Design review of a minibinder against a TonB C-terminal domain

The starting design is a 73-residue minibinder that lays its beta sheet against a helix of the target and pairs its edge strand with a target strand. The target is a TonB C-terminal domain-containing protein from Xanthomonadaceae. All structures here are computer models, and the effects on binding are predicted from them rather than measured.

Target sequence: MKAMSGRTAGDTGKSGKIRERAALLVALSLCLSAQAQSPARDEAALVRAYSRALHDAVHTHWQPPDGADVTGVCALVVRQLPGGDVLDVQPHPTCEYDEAGQASVVDAVFQASPLPYRGYETVFSRELRLMFQTE

Starting binder: QDKEYELYYLDEGDRYYVFVAYRRDDGKKVRFAVFINKKTGKMDNGLLLNASDEDKDFIDEVMKDIREFLKLN

Binder Tyr8, Leu10, Val18, Val20, Tyr22 and Phe35 cover the target helix around Glu43, Ala44 and Arg48. On the edge strand, binder Gly46 and Leu48 form backbone hydrogen bonds with target Met131 and Arg129, while Leu47 and Leu49 reach between the target's helix and strand. Every swap below is in the binder, and each mutant is built on the running best and compared with it.

Tyr22→Ile in the second strand and Ser52→Asp in the loop after the edge strand together yield a binder predicted to be tighter. Tyr22 rested on target Glu43, and the more compact isoleucine also reaches Ala44. Position 52 only grazes target Arg129 before and after, though an acid may suit that positive neighborhood. As the pose shifts, binder Arg24 and Lys29 gain salt bridges to target Glu43, while binder Glu12 loses its bridge to target Arg52. Neither swap can take sole credit, and both are carried forward.

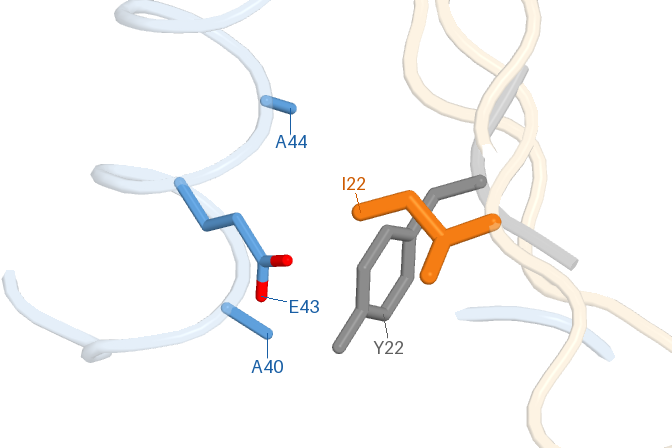
Tyr22→Ile near target Ala40, Glu43 and Ala44, with the old side chain gray, the new one orange and target residues blue. Each close-up shows one of several predicted models, with close polar atoms joined by dashes; the text goes by what most predictions agree on, which may be fewer bonds.

The Arg31→Lys and Leu48→Met mutant is predicted to bind about the same as the running best. In the third strand, lysine keeps the salt bridge to target Glu43 and the packing on Val47, but lacks arginine's reach to Thr122 and Val123. Met48 keeps the backbone pairing and adds contact with target Met131. Gains and losses may cancel, and neither swap is kept.

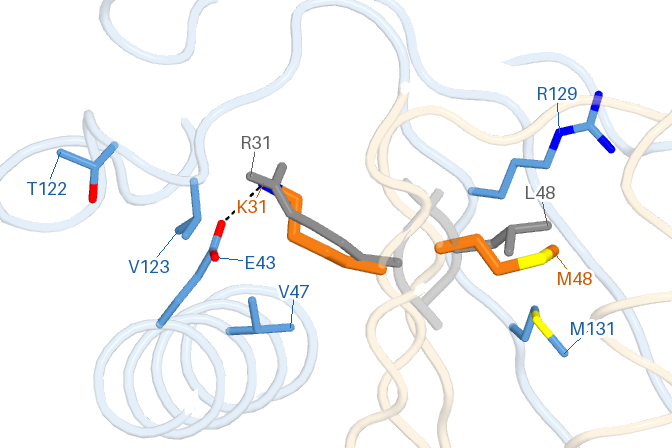
Arg31→Lys and Leu48→Met with target Glu43, Val47, Thr122, Val123, Arg129 and Met131.

Asp44→Glu in the fourth strand, with Asp53→Glu in the binder's helix, seems not to matter for predicted binding. Position 44 bonds to target Gln133 through its backbone, which either acid can do. Glu53 loses the aspartate's hydrogen bond to target His92 and salt bridge to Arg129, while binder Ile59 gains contact with target Met131. The running best stands.

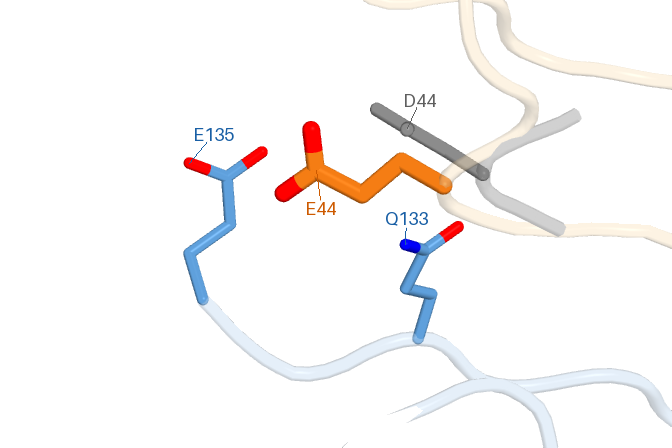
Asp44→Glu beside target Gln133 and Glu135.

For Leu10→Tyr and Arg24→Phe, in the first and second strands, the computed effect is neutral. The tyrosine keeps target Ala44 but trades Arg48 for Met1, and phenylalanine cannot maintain the salt bridge to Glu43. Binder Tyr17 now hydrogen bonds to the backbone of target Ala44 and Arg48, perhaps offsetting packing lost by binder Tyr8 and Val18. The pair is not kept.

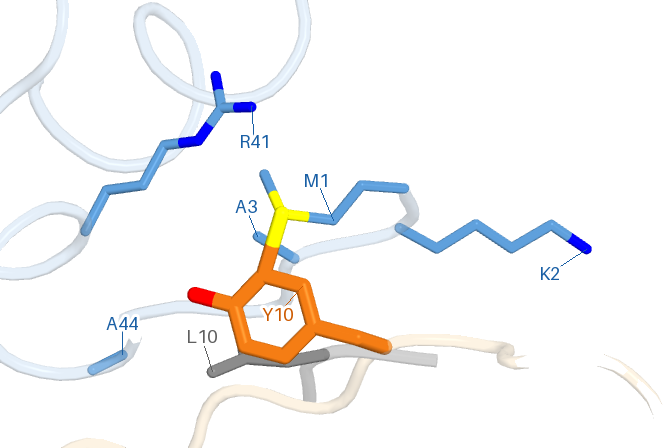
Leu10→Tyr near target Met1, Arg41 and Ala44, with the old binder laid onto the new pose.

With Glu6→Gln in the first strand and Asn45→Asp just before the edge strand, the predicted outlook is likely neutral. Both swaps preserve shape while changing charge. Position 6 still only brushes target Ala40, and position 45 still lies against His55. Binder Arg24 loses its bridge to target Glu43 at no evident cost, and the running best is unchanged.

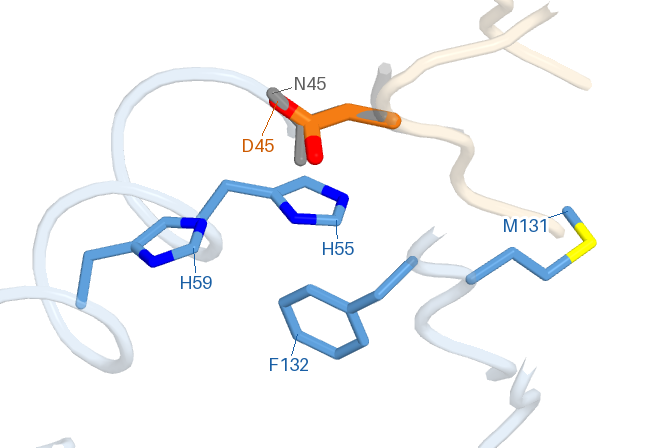
Asn45→Asp among target His55, His59, Met131 and Phe132.

Leu10→Glu and Leu48→Ala, applied together, yield a tighter binder in the prediction. Glu10 gives up the leucine's packing on target Ala44 and Arg48, and Ala48 retains only the backbone bond to Arg129. The sheet resettles, with binder Val18 leaving target Arg48 and Val20 leaving Ala44. Binder Tyr17 moves onto target Ala44 and hydrogen bonds to the backbone there and at Arg48. Removing the leucines may allow a better seating, although Tyr17 made similar bonds in the Leu10→Tyr mutant without a gain. Both swaps join the running best.

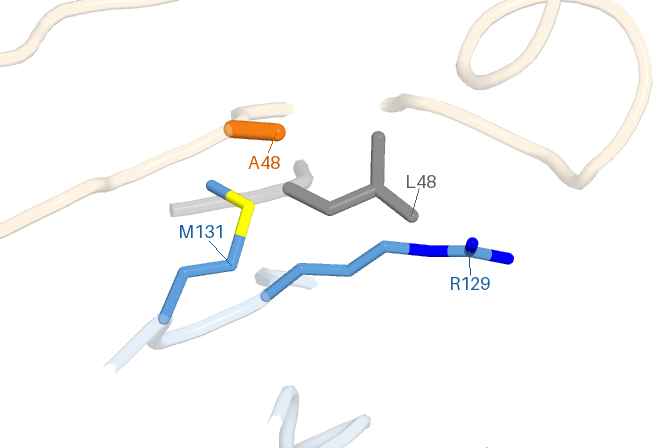
Leu48→Ala beside target Arg129 and Met131.

Against this new running best, the Asp11→Glu and Asp44→Ala mutant is predicted to bind more weakly. Position 11, in the first strand, has no lasting target contact with either acid. Asp44 now has none either, whereas alanine restores the backbone bond to target Gln133. The loss may instead come from the pose, since binder Tyr17 leaves the target helix and Val18 and Val20 return to it. The swaps are dropped.

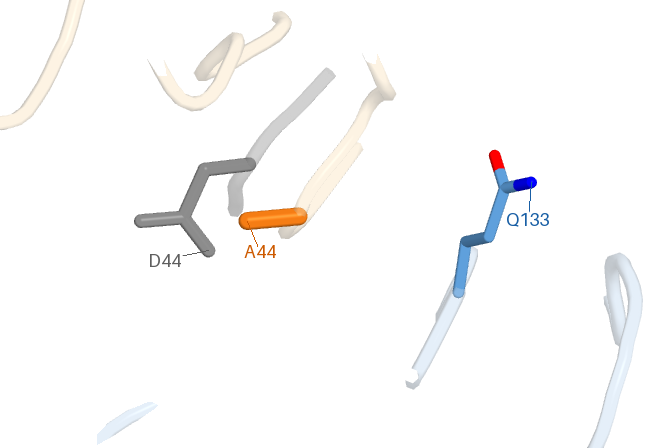
Asp44→Ala next to target Gln133.

Asp11→Glu with Asn45→Phe seems to hurt predicted binding. Position 11 again stays off the target. Asn45 lay against target His55 and made a backbone hydrogen bond to Ser51, while the phenylalanine packs on Arg52 and His55 without that bond. The sheet again reverts to its earlier seating, without the binder's Tyr17 contacts, and neither swap is retained.

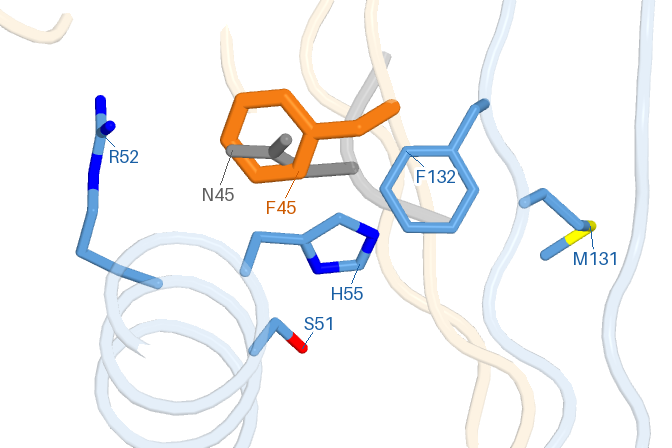
Asn45→Phe with target Ser51, Arg52, His55, Met131 and Phe132.

The modelled effect of Phe35→Trp, in the third strand, with Asp44→Ala is unfavorable. Phe35 lay on target Arg48 and Arg52, whose long side chains offer a ring a good surface. The larger tryptophan keeps Arg48 but exchanges Arg52 for Ser51, and Ala44 only skims target Met131 and Gln133. Since Ala44 also appeared in an earlier setback, the tryptophan cannot be singled out. The running best stays.

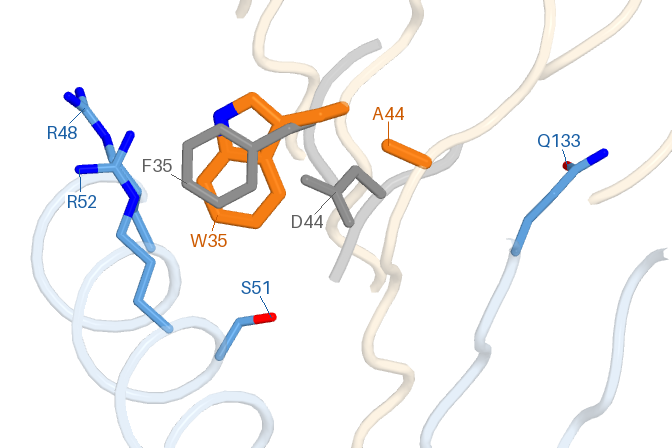
Phe35→Trp and Asp44→Ala with target Arg48, Ser51, Arg52 and Gln133.

For Tyr8→Phe, in the first strand, with Asn45→Phe, the predicted outlook is likely negative. Without its hydroxyl, the ring at 8 still covers target Arg41 and Ala44 and adds Ala40. Phe45 keeps target His55 but again lacks the bond to Ser51, and binder Tyr17 loses its hold on the helix. The pair is set aside.

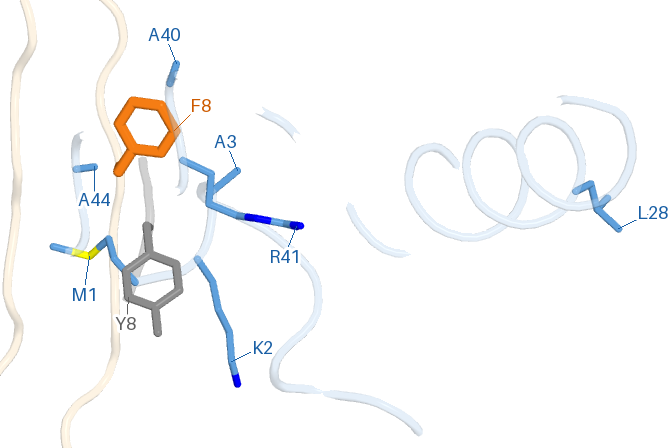
Tyr8→Phe near target Ala40, Arg41 and Ala44.

Tyr8→Phe with Lys29→Arg, in the third strand, yields a binder predicted to match the running best. Phe8 packs on target Arg41 and Ala44 just as tyrosine did, and Arg29 forms a salt bridge to Glu43 that the lysine no longer made. The hydroxyl at 8 looks dispensable, which points toward Phe45 as the trouble in the previous mutant. Neither swap is adopted.

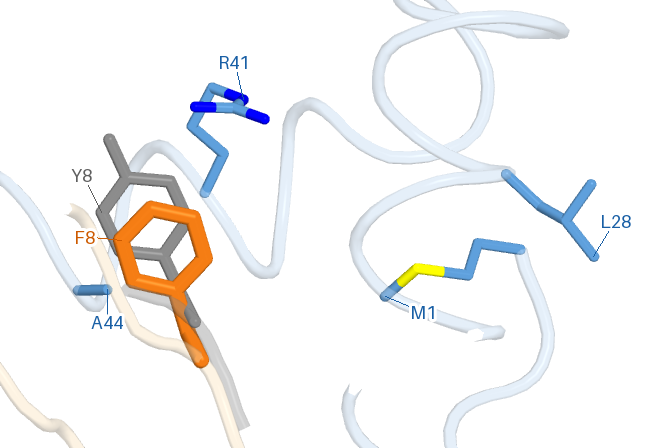
Tyr8→Phe with target Met1, Leu28, Arg41 and Ala44.

The Asn45→Phe and Gly46→Ala mutant is expected to bind more weakly than the running best. Phe45 now packs on target Ser51, His55, Leu130 and Phe132. Ala46 keeps the strand pairing with target Met131 and packs on it, but loses glycine's backbone bond to His55. Binder Tyr17 also disengages. The added nonpolar contact apparently does not repay the lost hydrogen bonds, and both swaps are dropped.

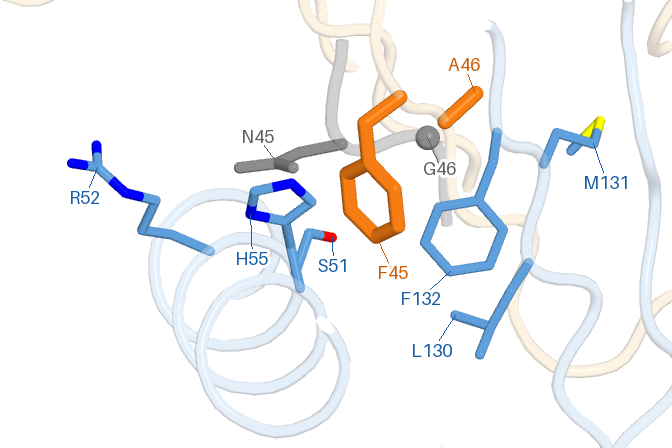
Asn45→Phe and Gly46→Ala among target Ser51, His55, Leu130, Met131 and Phe132.

Tyr9→Leu, in the first strand, with Asp44→Ala appears to harm binding in the model. Neither residue at 9 holds the target, and Ala44 regains the backbone bond to target Gln133 while binder Tyr17 loses its contacts. Ala44 has now accompanied a setback with three different partners, so it is suspect, although its own contacts do not say why. The running best stands.

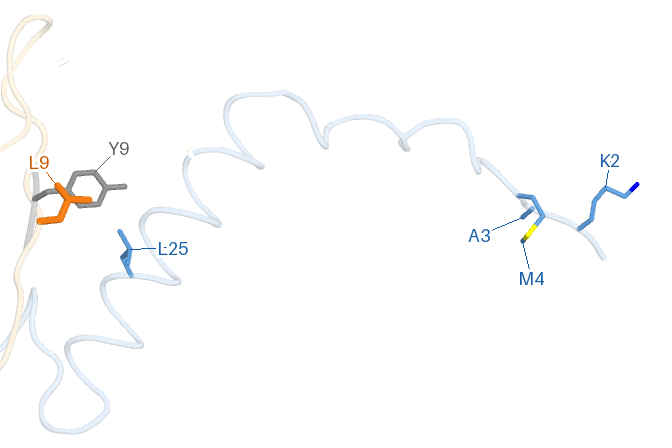
Tyr9→Leu near target Lys2, Ala3, Met4 and Leu25.

Leu47→Asn and Ala48→Met, both on the edge strand, have a strongly unfavorable predicted effect. Leu47 nestled against target Ser51, Leu54 and Leu128. Asparagine hydrogen bonds to Ser51 and touches Leu130, but gives up the other two leucines. Met48 adds packing on target Arg129 and Met131, as it did in an earlier neutral mutant. A polar amide in a greasy groove is therefore the likelier cause, and neither swap is kept.

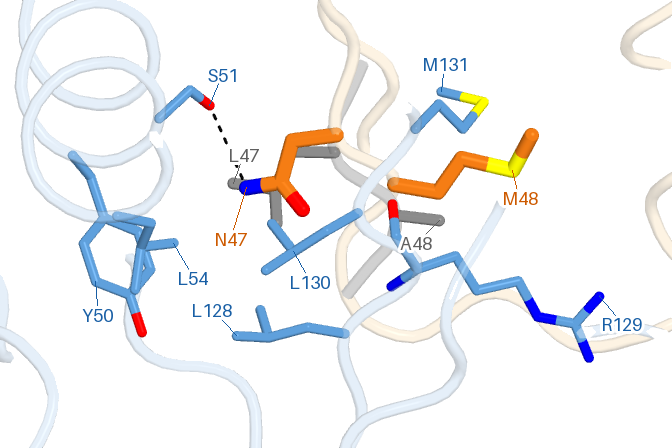
Leu47→Asn and Ala48→Met with target Ser51, Leu54, Leu128, Arg129, Leu130 and Met131.

With Asp2→Glu near the N-terminus and Asp52→Glu, the predicted outlook is sharply negative. Position 2 stays clear of the target, and either acid at 52 only grazes target Arg129. Binder Tyr17 lets go again, but the contacts do not explain so large a loss. Both aspartates stay.

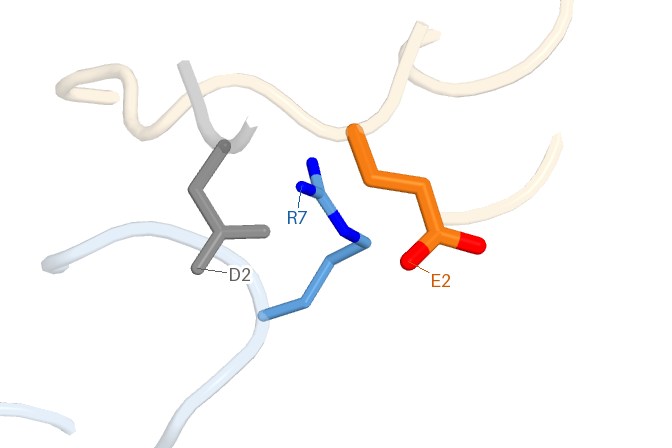
Asp2→Glu near target Arg7, with the old binder laid onto the new pose.

Asn45→Phe with Asp52→Ser yields a much looser binder in the prediction. Phe45 packs on target Ser51, His55, Leu130 and Phe132, Ser52 just skims Arg129, and the binder's Tyr17 contacts disappear. The drop exceeds those of the other Phe45 mutants, which implicates position 52. Since the glutamate mutant also fared badly, aspartate may shape this loop in a way that charge alone cannot. The swaps are not kept.

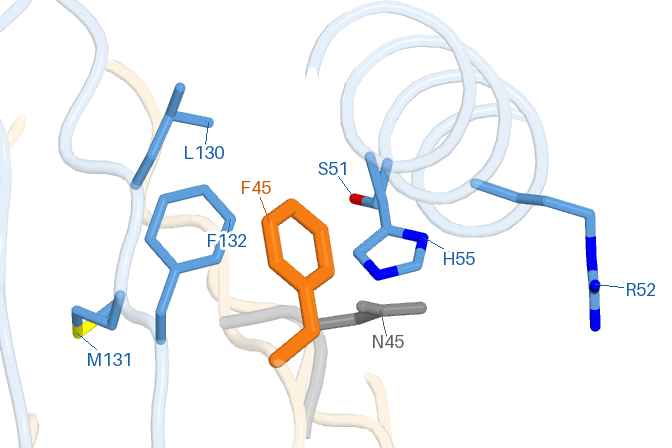
Asn45→Phe among target Ser51, Arg52, His55, Leu130, Met131 and Phe132.

The best design overall carries Leu10→Glu, Tyr22→Ile, Leu48→Ala and Ser52→Asp. It is predicted to bind far better than the start, with a confidently modelled interface.

Final binder: QDKEYELYYEDEGDRYYVFVAIRRDDGKKVRFAVFINKKTGKMDNGLALNADDEDKDFIDEVMKDIREFLKLN

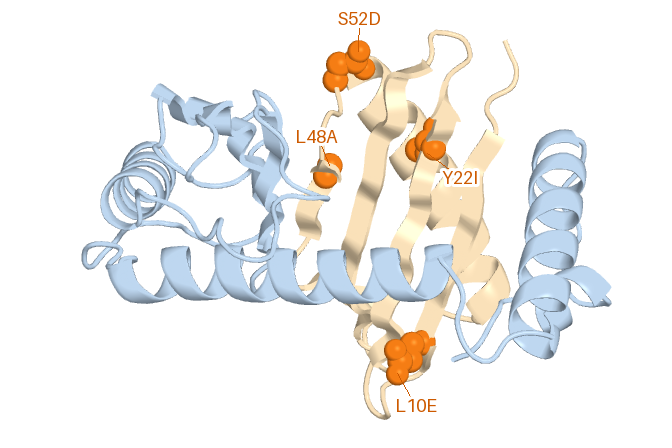
The whole final complex, with the target pale blue, the binder pale orange and the side chains changed from the start as orange spheres.

For this target, the predictions favor an edge strand paired with target Glu127, Arg129 and Met131, with glycine at binder 46 and nonpolar side chains at 47 and 49 reaching target Leu54, Tyr50 and Leu128. Alanine suffices at binder 48. The target helix is covered by the binder's aromatic Tyr8, Tyr17, Phe19 and Phe35, with phenylalanine also tolerated at 8. Around these, binder Arg31 meets target Glu43, Glu12 meets Arg48 and Arg52, and Asp53 meets Arg129, though additional salt bridges bring no clear benefit.

The predictions also favor keeping aspartate at binder 52, a small polar residue at 45 and an acid at 44. They argue against a polar residue at 47, phenylalanine at 45, alanine at 44 and changes that pull Tyr17 off the target helix. Because every mutant carries two swaps, these preferences are inferences from recurring patterns.